# A nanobody against a glutaredoxin-related protein

## The starting design

The starting design is a nanobody (VHH) of 119 residues, modelled against a glutaredoxin-related protein from Pseudomonadota. All structures and binding outcomes described here come from computation, not measurement.

Target sequence, possibly a single domain of the protein: MSKPVLFFANLCPDTAPFVAELARLEVDYESVEIMSSMANFKRFLTLRDQHPAFEQAKGNGYIGIPALLWADEQVVLDIHQLKDIFG

Starting nanobody: EVQLVESGGGLVQPGGSLRLSCAASGRTLSTFSVGWFRQAPGQEREFVALIRSGGGSTDYSDSAKGRFTISRDNAKNTVYLQMNSLKPEDTGVYFCAAVLLERPSSLYWGQGTQVTVSS

Structure prediction before any mutation:
Amino acid sequence: MSKPVLFFANLCPDTAPFVAELARLEVDYESVEIMSSMANFKRFLTLRDQHPAFEQAKGNGYIGIPALLWADEQVVLDIHQLKDIFG
Amino acid sequence: EVQLVESGGGLVQPGGSLRLSCAASGRTLSTFSVGWFRQAPGQEREFVALIRSGGGSTDYSDSAKGRFTISRDNAKNTVYLQMNSLKPEDTGVYFCAAVLLERPSSLYWGQGTQVTVSS
């Protein structure tokens, strides 16, 4: 089973609280900072373009970060769901 | 709300130059990171160049390095891609994308401008 993958940007103001909640829940994850390289940005866009969890974000013009991909196919965008999954 | 309009595409001979523009309306681009992507028919959209917000550090694909320059003109609310030494493999539709890192963070795409490099 793959480690969860967190897609985020350092300058996104939602990153710090999302990371703090993952740390509180002791979740081990791979970090993908989407603005640090073109490979990271493309990796995120591939997920965003395919995964239905992003449909509302895309419809509203939002990028959809922070986003946690876990169990290879589940995406969490709402910080308040993390404790229900990992708590 | 931000709308992005690309322009400056066209037909050019190998070795030639074009300057693409990505003009924004609705909000200033100065706080956005702006990138250029291109897509040839039947291919995935490929990263070309990025200019970051907050002082404008840049990044380029390997194929663009040394030939293309991304720049920002805040007075015109426009990001440019200067493309020199163009090759047939540079042919495609060029899109700009603007990322605003706020709560919530936003991503906007332009509609694209065609670049064709052909003898």

Residues are numbered sequentially along each chain, not by an antibody scheme.

The nanobody's CDR3 loop supplies much of the interface. Its Ser105 and Leu107 form backbone-to-backbone hydrogen bonds with target Ile63 and Gly61, respectively, while Pro104 rests against target Tyr62, and Val99 and Leu107 against Ile63. Binder Leu101 covers target Ala9, Leu11 and Cys12, and binder Arg103 forms a salt bridge with target Asp14.

From CDR2, Leu50 and Arg52 engage target Met35. The framework also takes part: Phe37 meets target Phe41, Phe47 meets target Met38, and Glu44 pairs with target Lys42.

Each variant is made from, and compared with, the parent sequence, meaning the best design up to that point.

## Arginine in place of Tyr108

With arginine in place of Tyr108 in CDR3, the nanobody is a better predicted binder. The tyrosine has no lasting contact with the target, whereas the arginine hydrogen-bonds to the backbone of target Asn60 and lies against Gly61. Its long, flexible side chain ends in hydrogen-bond donors suited to a backbone carbonyl, which plausibly accounts for the gain. Arg108 enters the parent sequence.

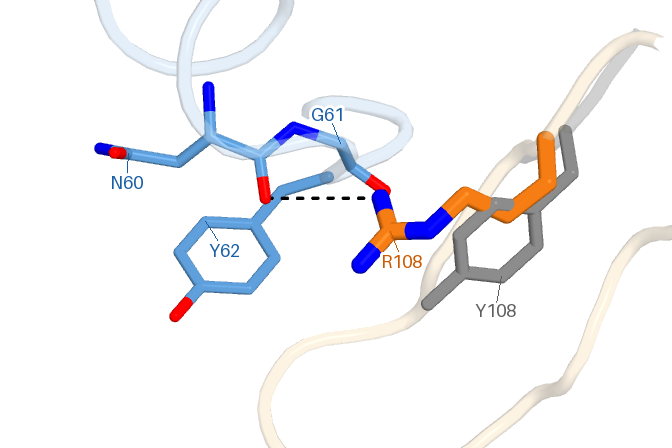
Arginine (new, orange) in place of Tyr108 (old, gray), with target Asn60, Gly61 and Tyr62 in blue. Throughout, dashed lines are the polar contacts of just the one model drawn; a bond that most other predictions lack is treated as absent in the text.

## Valine in place of Pro104

Valine in place of Pro104 is predicted to impair binding severely. The proline sits against target Tyr62, but the valine variant cannot be placed on the target with confidence. Proline's ring restricts the backbone, so it may hold CDR3 in shape for the hydrogen bond made by neighbouring Ser105. Valine is also nonpolar but lacks that ring.

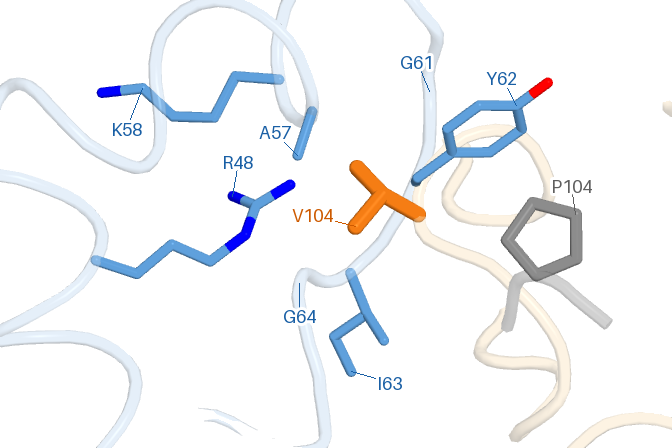
Valine in place of Pro104, laid onto the parent's pose near target Gly61, Tyr62 and Ile63.

## Tyrosine in place of Arg103

Tyrosine in place of Arg103 in CDR3 gives a poorer predicted binder. Arginine lies against target Pro13 and Asp14, hydrogen-bonding to the backbone of the first and forming a salt bridge with the second. Tyrosine keeps only the packing against Asp14. Nearby, target Ile63 gains contact with binder Ser105 and loses it with Val99. The likeliest cost is the loss of the polar interactions, since a neutral ring cannot complement the aspartate's charge.

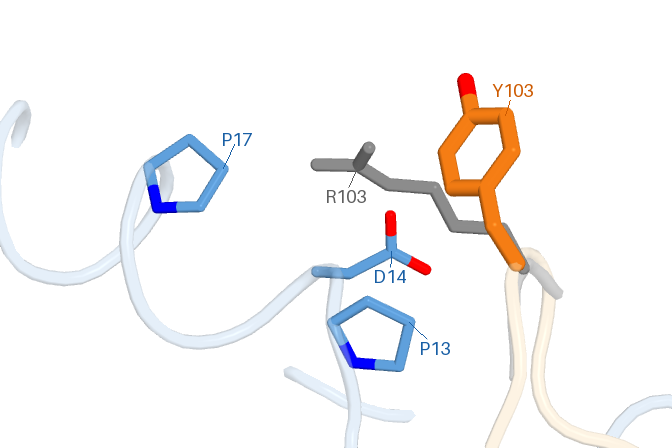
Tyrosine in place of Arg103, beside target Pro13, Asp14 and Pro17.

## Phenylalanine in place of Leu50

For phenylalanine in place of Leu50 in CDR2, the predicted effect is positive. Leucine reaches only target Met35, while phenylalanine spans Met35 and Met38. Binder Asp59 also comes into contact with Met38, and binder Val99 with Met35. Flexible, polarizable methionine side chains settle readily against aromatic rings, so the larger residue probably fills this patch more completely. Phe50 is carried forward with Arg108.

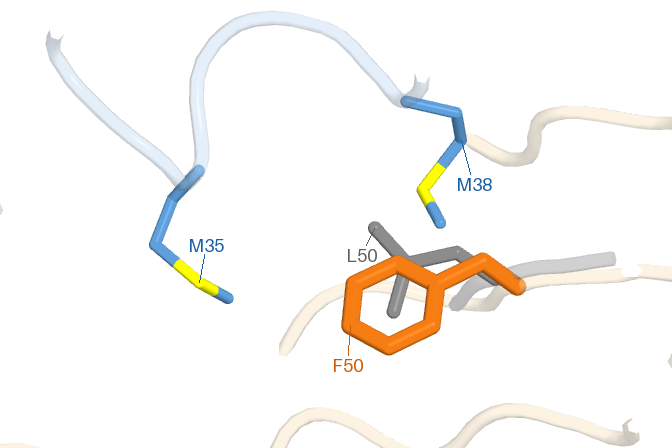
Phenylalanine in place of Leu50, with target Met35 and Met38.

## Valine in place of Pro104, with Phe50 present

Made in the updated parent sequence, valine in place of Pro104 yields a far poorer predicted binder. The parent holds its proline against target Tyr62, and the variant again has no reliable binding position. The added packing in CDR2 apparently cannot make up for this change in CDR3.

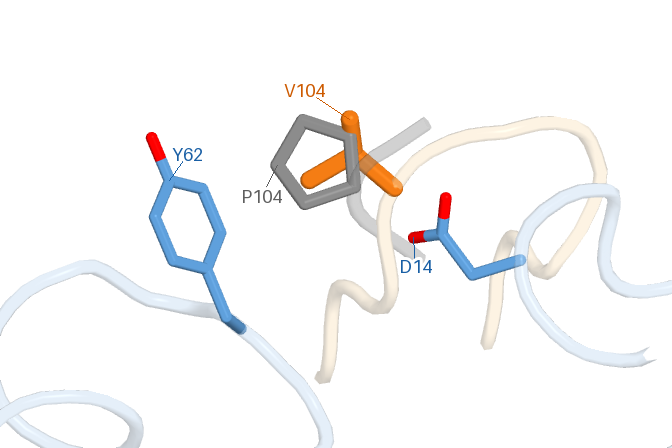
Valine in place of Pro104, superimposed on the parent's pose with target Asp14 and Tyr62.

## Valine in place of Ser105

Valine in place of Ser105 has a strongly negative predicted effect. Serine pairs its backbone with that of target Ile63, whereas the variant's placement is uncertain. Valine has the same backbone groups, but its branched side chain may prevent the close approach that this hydrogen bond requires.

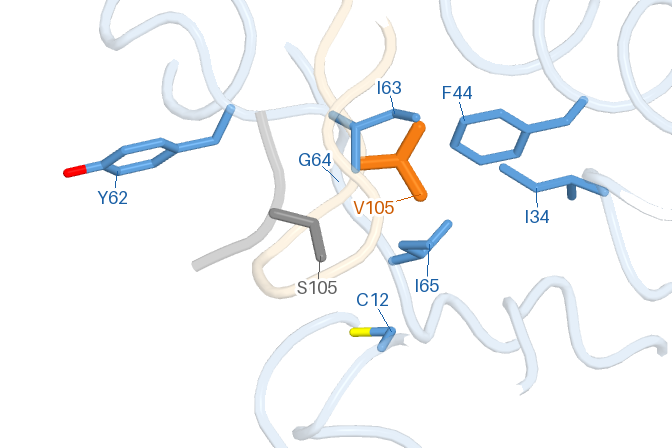
Valine in place of Ser105, laid onto the parent's pose near target Cys12, Ile63 and Ile65.

## Alanine in place of Pro104 and phenylalanine in place of Leu107

Together, alanine in place of Pro104 and phenylalanine in place of Leu107 are predicted to impair binding greatly. In the parent, Pro104 meets target Tyr62, while Leu107 bonds to the backbone of target Gly61 and leans on Ile63. No dependable complex emerges for the variant. A looser loop or an oversized ring could be responsible, and the two substitutions cannot be judged separately.

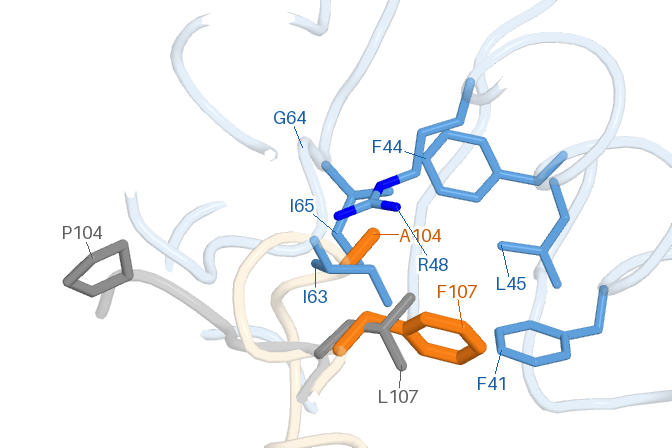
Alanine in place of Pro104 and phenylalanine in place of Leu107, overlaid on the parent's pose near target Phe41, Leu45 and Ile63.

## Serine in place of Arg52 and valine in place of Pro104

The variant with serine in place of Arg52 and valine in place of Pro104 is a much poorer predicted binder. The original residues provide a hydrogen bond to the backbone of target Met35 and packing against target Tyr62, respectively. The new model is too uncertain for contacts to be assigned. Because Val104 alone is already very damaging, little can be inferred about Ser52.

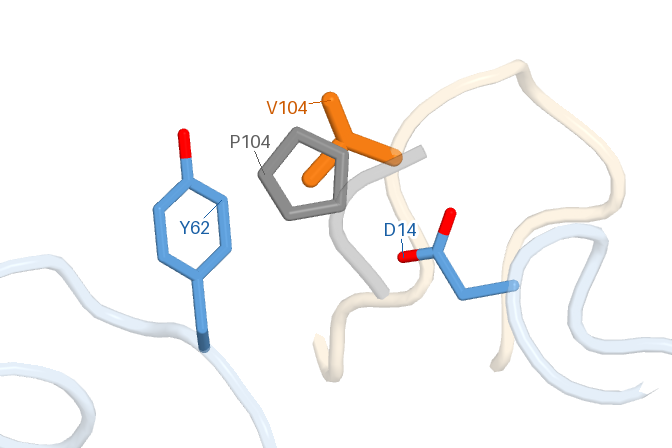
Valine in place of Pro104 in the double variant, with target Asp14 and Tyr62.

## Leucine in place of Ser105

Leucine in place of Ser105 is predicted to impair binding sharply. The backbone pairing with target Ile63 gives way to a poorly defined complex. Leucine branches farther from the backbone than valine does, yet fares badly too, which suggests that the position needs serine's small size, its polarity, or both.

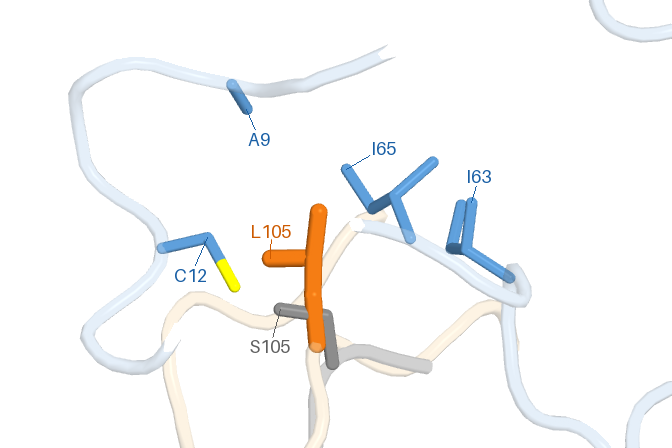
Leucine in place of Ser105, with target Ala9, Cys12, Ile63 and Ile65.

## Leucine in place of Val99

The predicted effect of leucine in place of Val99 in CDR3 is strongly negative. Both residues touch target Met35, Phe41 and Ile63, and binder Ser105 even gains packing against Ile63. The contacts therefore do not explain the result. One possibility is that the longer leucine sits awkwardly in a space that compact valine already fills.

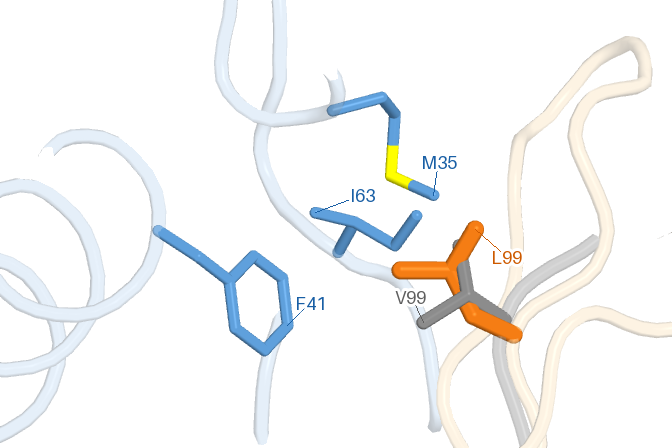
Leucine in place of Val99, among target Met35, Phe41 and Ile63.

## Proline in place of Ser106

Proline in place of Ser106 makes the nanobody a far poorer predicted binder. The serine only grazes target Gly61, Tyr62 and Ile63, yet the variant finds no convincing position on the target. Residue 106 lies between the CDR3 residues that pair with the target's backbone. Proline removes an amide hydrogen and limits backbone angles, so it may pull those neighbours out of alignment.

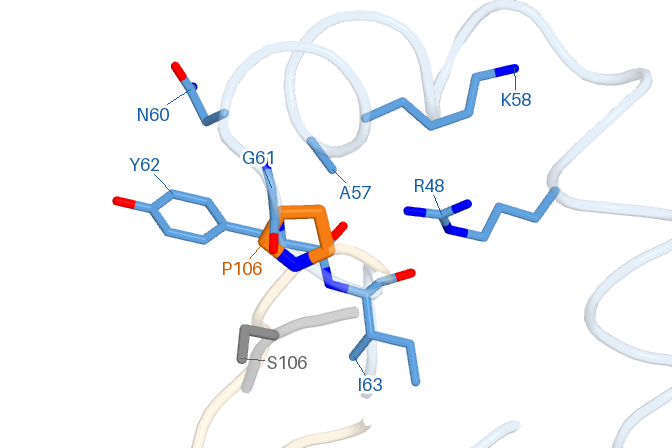
Proline in place of Ser106, laid onto the parent's pose beside target Gly61, Tyr62 and Ile63.

## Glycine in place of Arg52

Glycine in place of Arg52 in CDR2 is predicted to impair binding greatly. Arginine hydrogen-bonds to the backbone of target Met35, while glycine makes no persistent contact. Binder Phe50 and Asp59 also lose target Met38, and Val99 loses target Phe41, although Ser105 gains target Ile65. These wider changes suggest that the arginine helps seat the nanobody over the methionine patch.

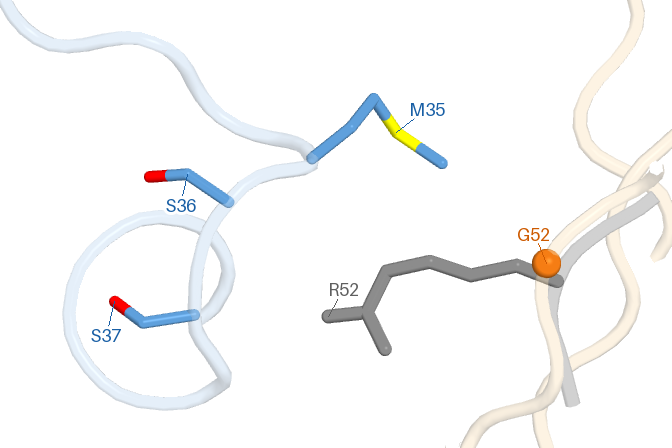
Glycine in place of Arg52, with target Met35, Ser36 and Ser37.

## Tyrosine in place of Phe50

With tyrosine in place of Phe50, the variant is a much poorer predicted binder. Either ring contacts target Met35 and Met38, so the contacts alone offer no explanation. The added hydroxyl may be costly to bury among nonpolar side chains, or may simply not fit.

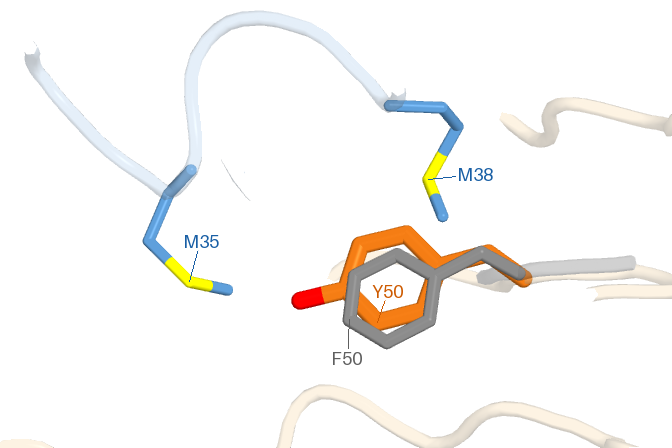
Tyrosine in place of Phe50, beside target Met35 and Met38.

## Leucine in place of Pro104

For leucine in place of Pro104, the predicted effect is large and negative. Leucine could in principle offer target Tyr62 a nonpolar surface as proline does, but no trustworthy arrangement results. As with valine, this points to the importance of proline's shape and backbone restraint.

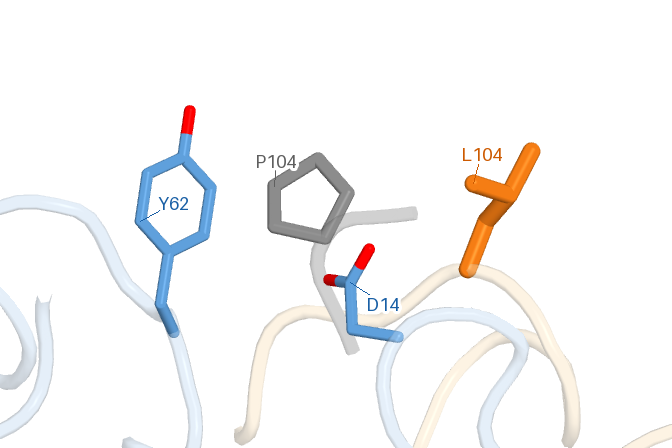
Leucine in place of Pro104, overlaid on the parent's pose with target Asp14 and Tyr62.

## Tyrosine in place of Arg103 and alanine in place of Pro104

Combining tyrosine in place of Arg103 with alanine in place of Pro104 is predicted to impair binding severely. The parent's residues engage target Pro13, Asp14 and Tyr62, whereas the variant's binding mode is unresolved. Tyr103 alone is less harmful in an earlier parent, so losing the proline probably adds to the damage, though alanine is not tested by itself.

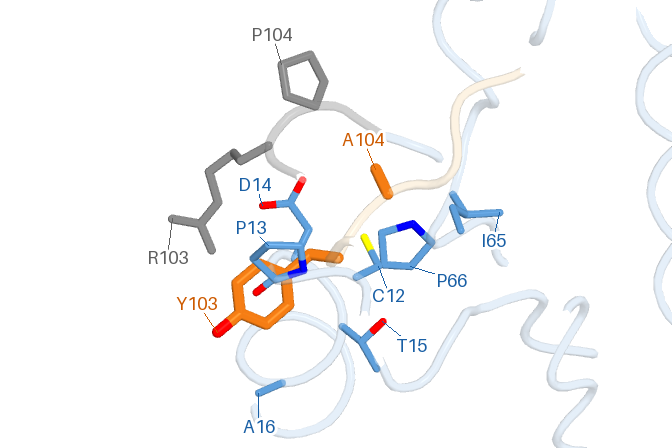
Tyrosine in place of Arg103 and alanine in place of Pro104, laid onto the parent's pose near target Cys12, Pro13 and Asp14.

## Alanine in place of Phe32 and of Ser53

Alanine in place of both Phe32 in CDR1 and Ser53 in CDR2 produces a better predicted binder. Neither position has a stable contact with the target before or after. Elsewhere, binder Leu101 recovers the contact with target Cys12 seen in the starting design. An indirect adjustment of the loops is possible, but the contacts give no clear cause, and neither substitution can be credited alone. Both are kept.

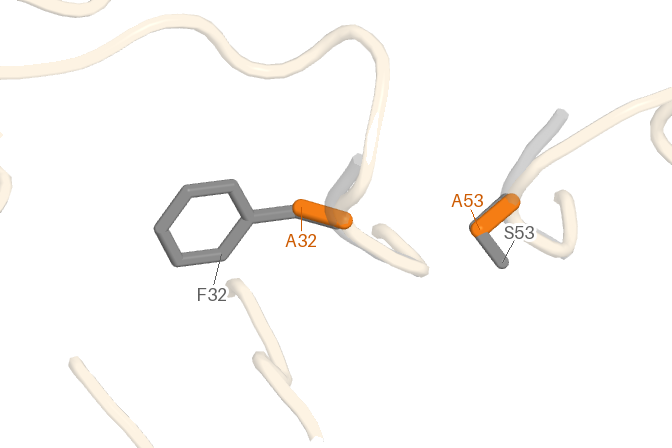
Alanine in place of Phe32 and of Ser53, with no target residue near enough to be drawn.

## The resulting design

The best design carries Ala32, Phe50, Ala53 and Arg108. It is a far better predicted binder than the starting nanobody, and its interface is modelled with confidence. Arg108 still lies against target Gly61, although its hydrogen bond to target Asn60 is no longer seen, nor is the salt bridge between binder Glu44 and target Lys42.

Final nanobody: EVQLVESGGGLVQPGGSLRLSCAASGRTLSTASVGWFRQAPGQEREFVAFIRAGGGSTDYSDSAKGRFTISRDNAKNTVYLQMNSLKPEDTGVYFCAAVLLERPSSLRWGQGTQVTVSS

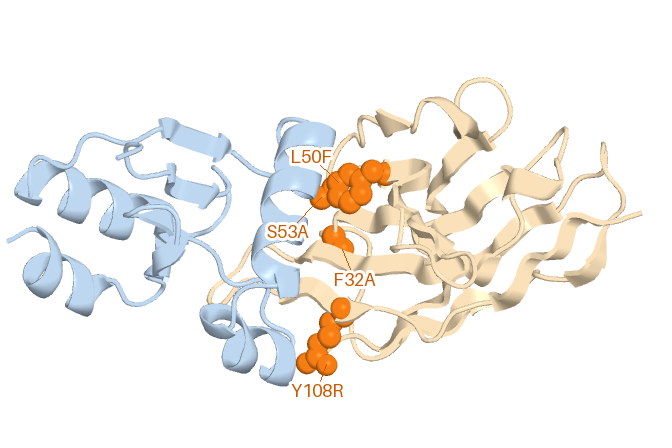
The whole final complex, with the target in pale blue, the nanobody in pale orange and the side chains that differ from the start as orange spheres.

## What this target wants from a binder

Along target Gly61 to Ile63, the predictions favor a CDR3 that pairs backbone to backbone through Ser105 and Leu107, with proline at 104 and a small, polar residue at 105. They disfavor valine or leucine at either 104 or 105, and proline at 106.

Over target Met35, Met38 and Phe41, they favor closely fitted nonpolar side chains: phenylalanine at binder position 50 and valine at 99, alongside framework Phe37 and Phe47. Even the modest changes to Tyr50 or Leu99 are best avoided. Binder Leu101, never varied, covers a separate patch at target Ala9, Leu11 and Cys12.

Around these surfaces, the predictions favor the reach and polarity of arginine: at 52 for the backbone of target Met35, at 103 for target Pro13 and Asp14, and at 108 beside target Gly61. Glycine at 52 and tyrosine at 103 give up the polar bonds. Away from direct contact, alanines at 32 and 53 are favored as a pair.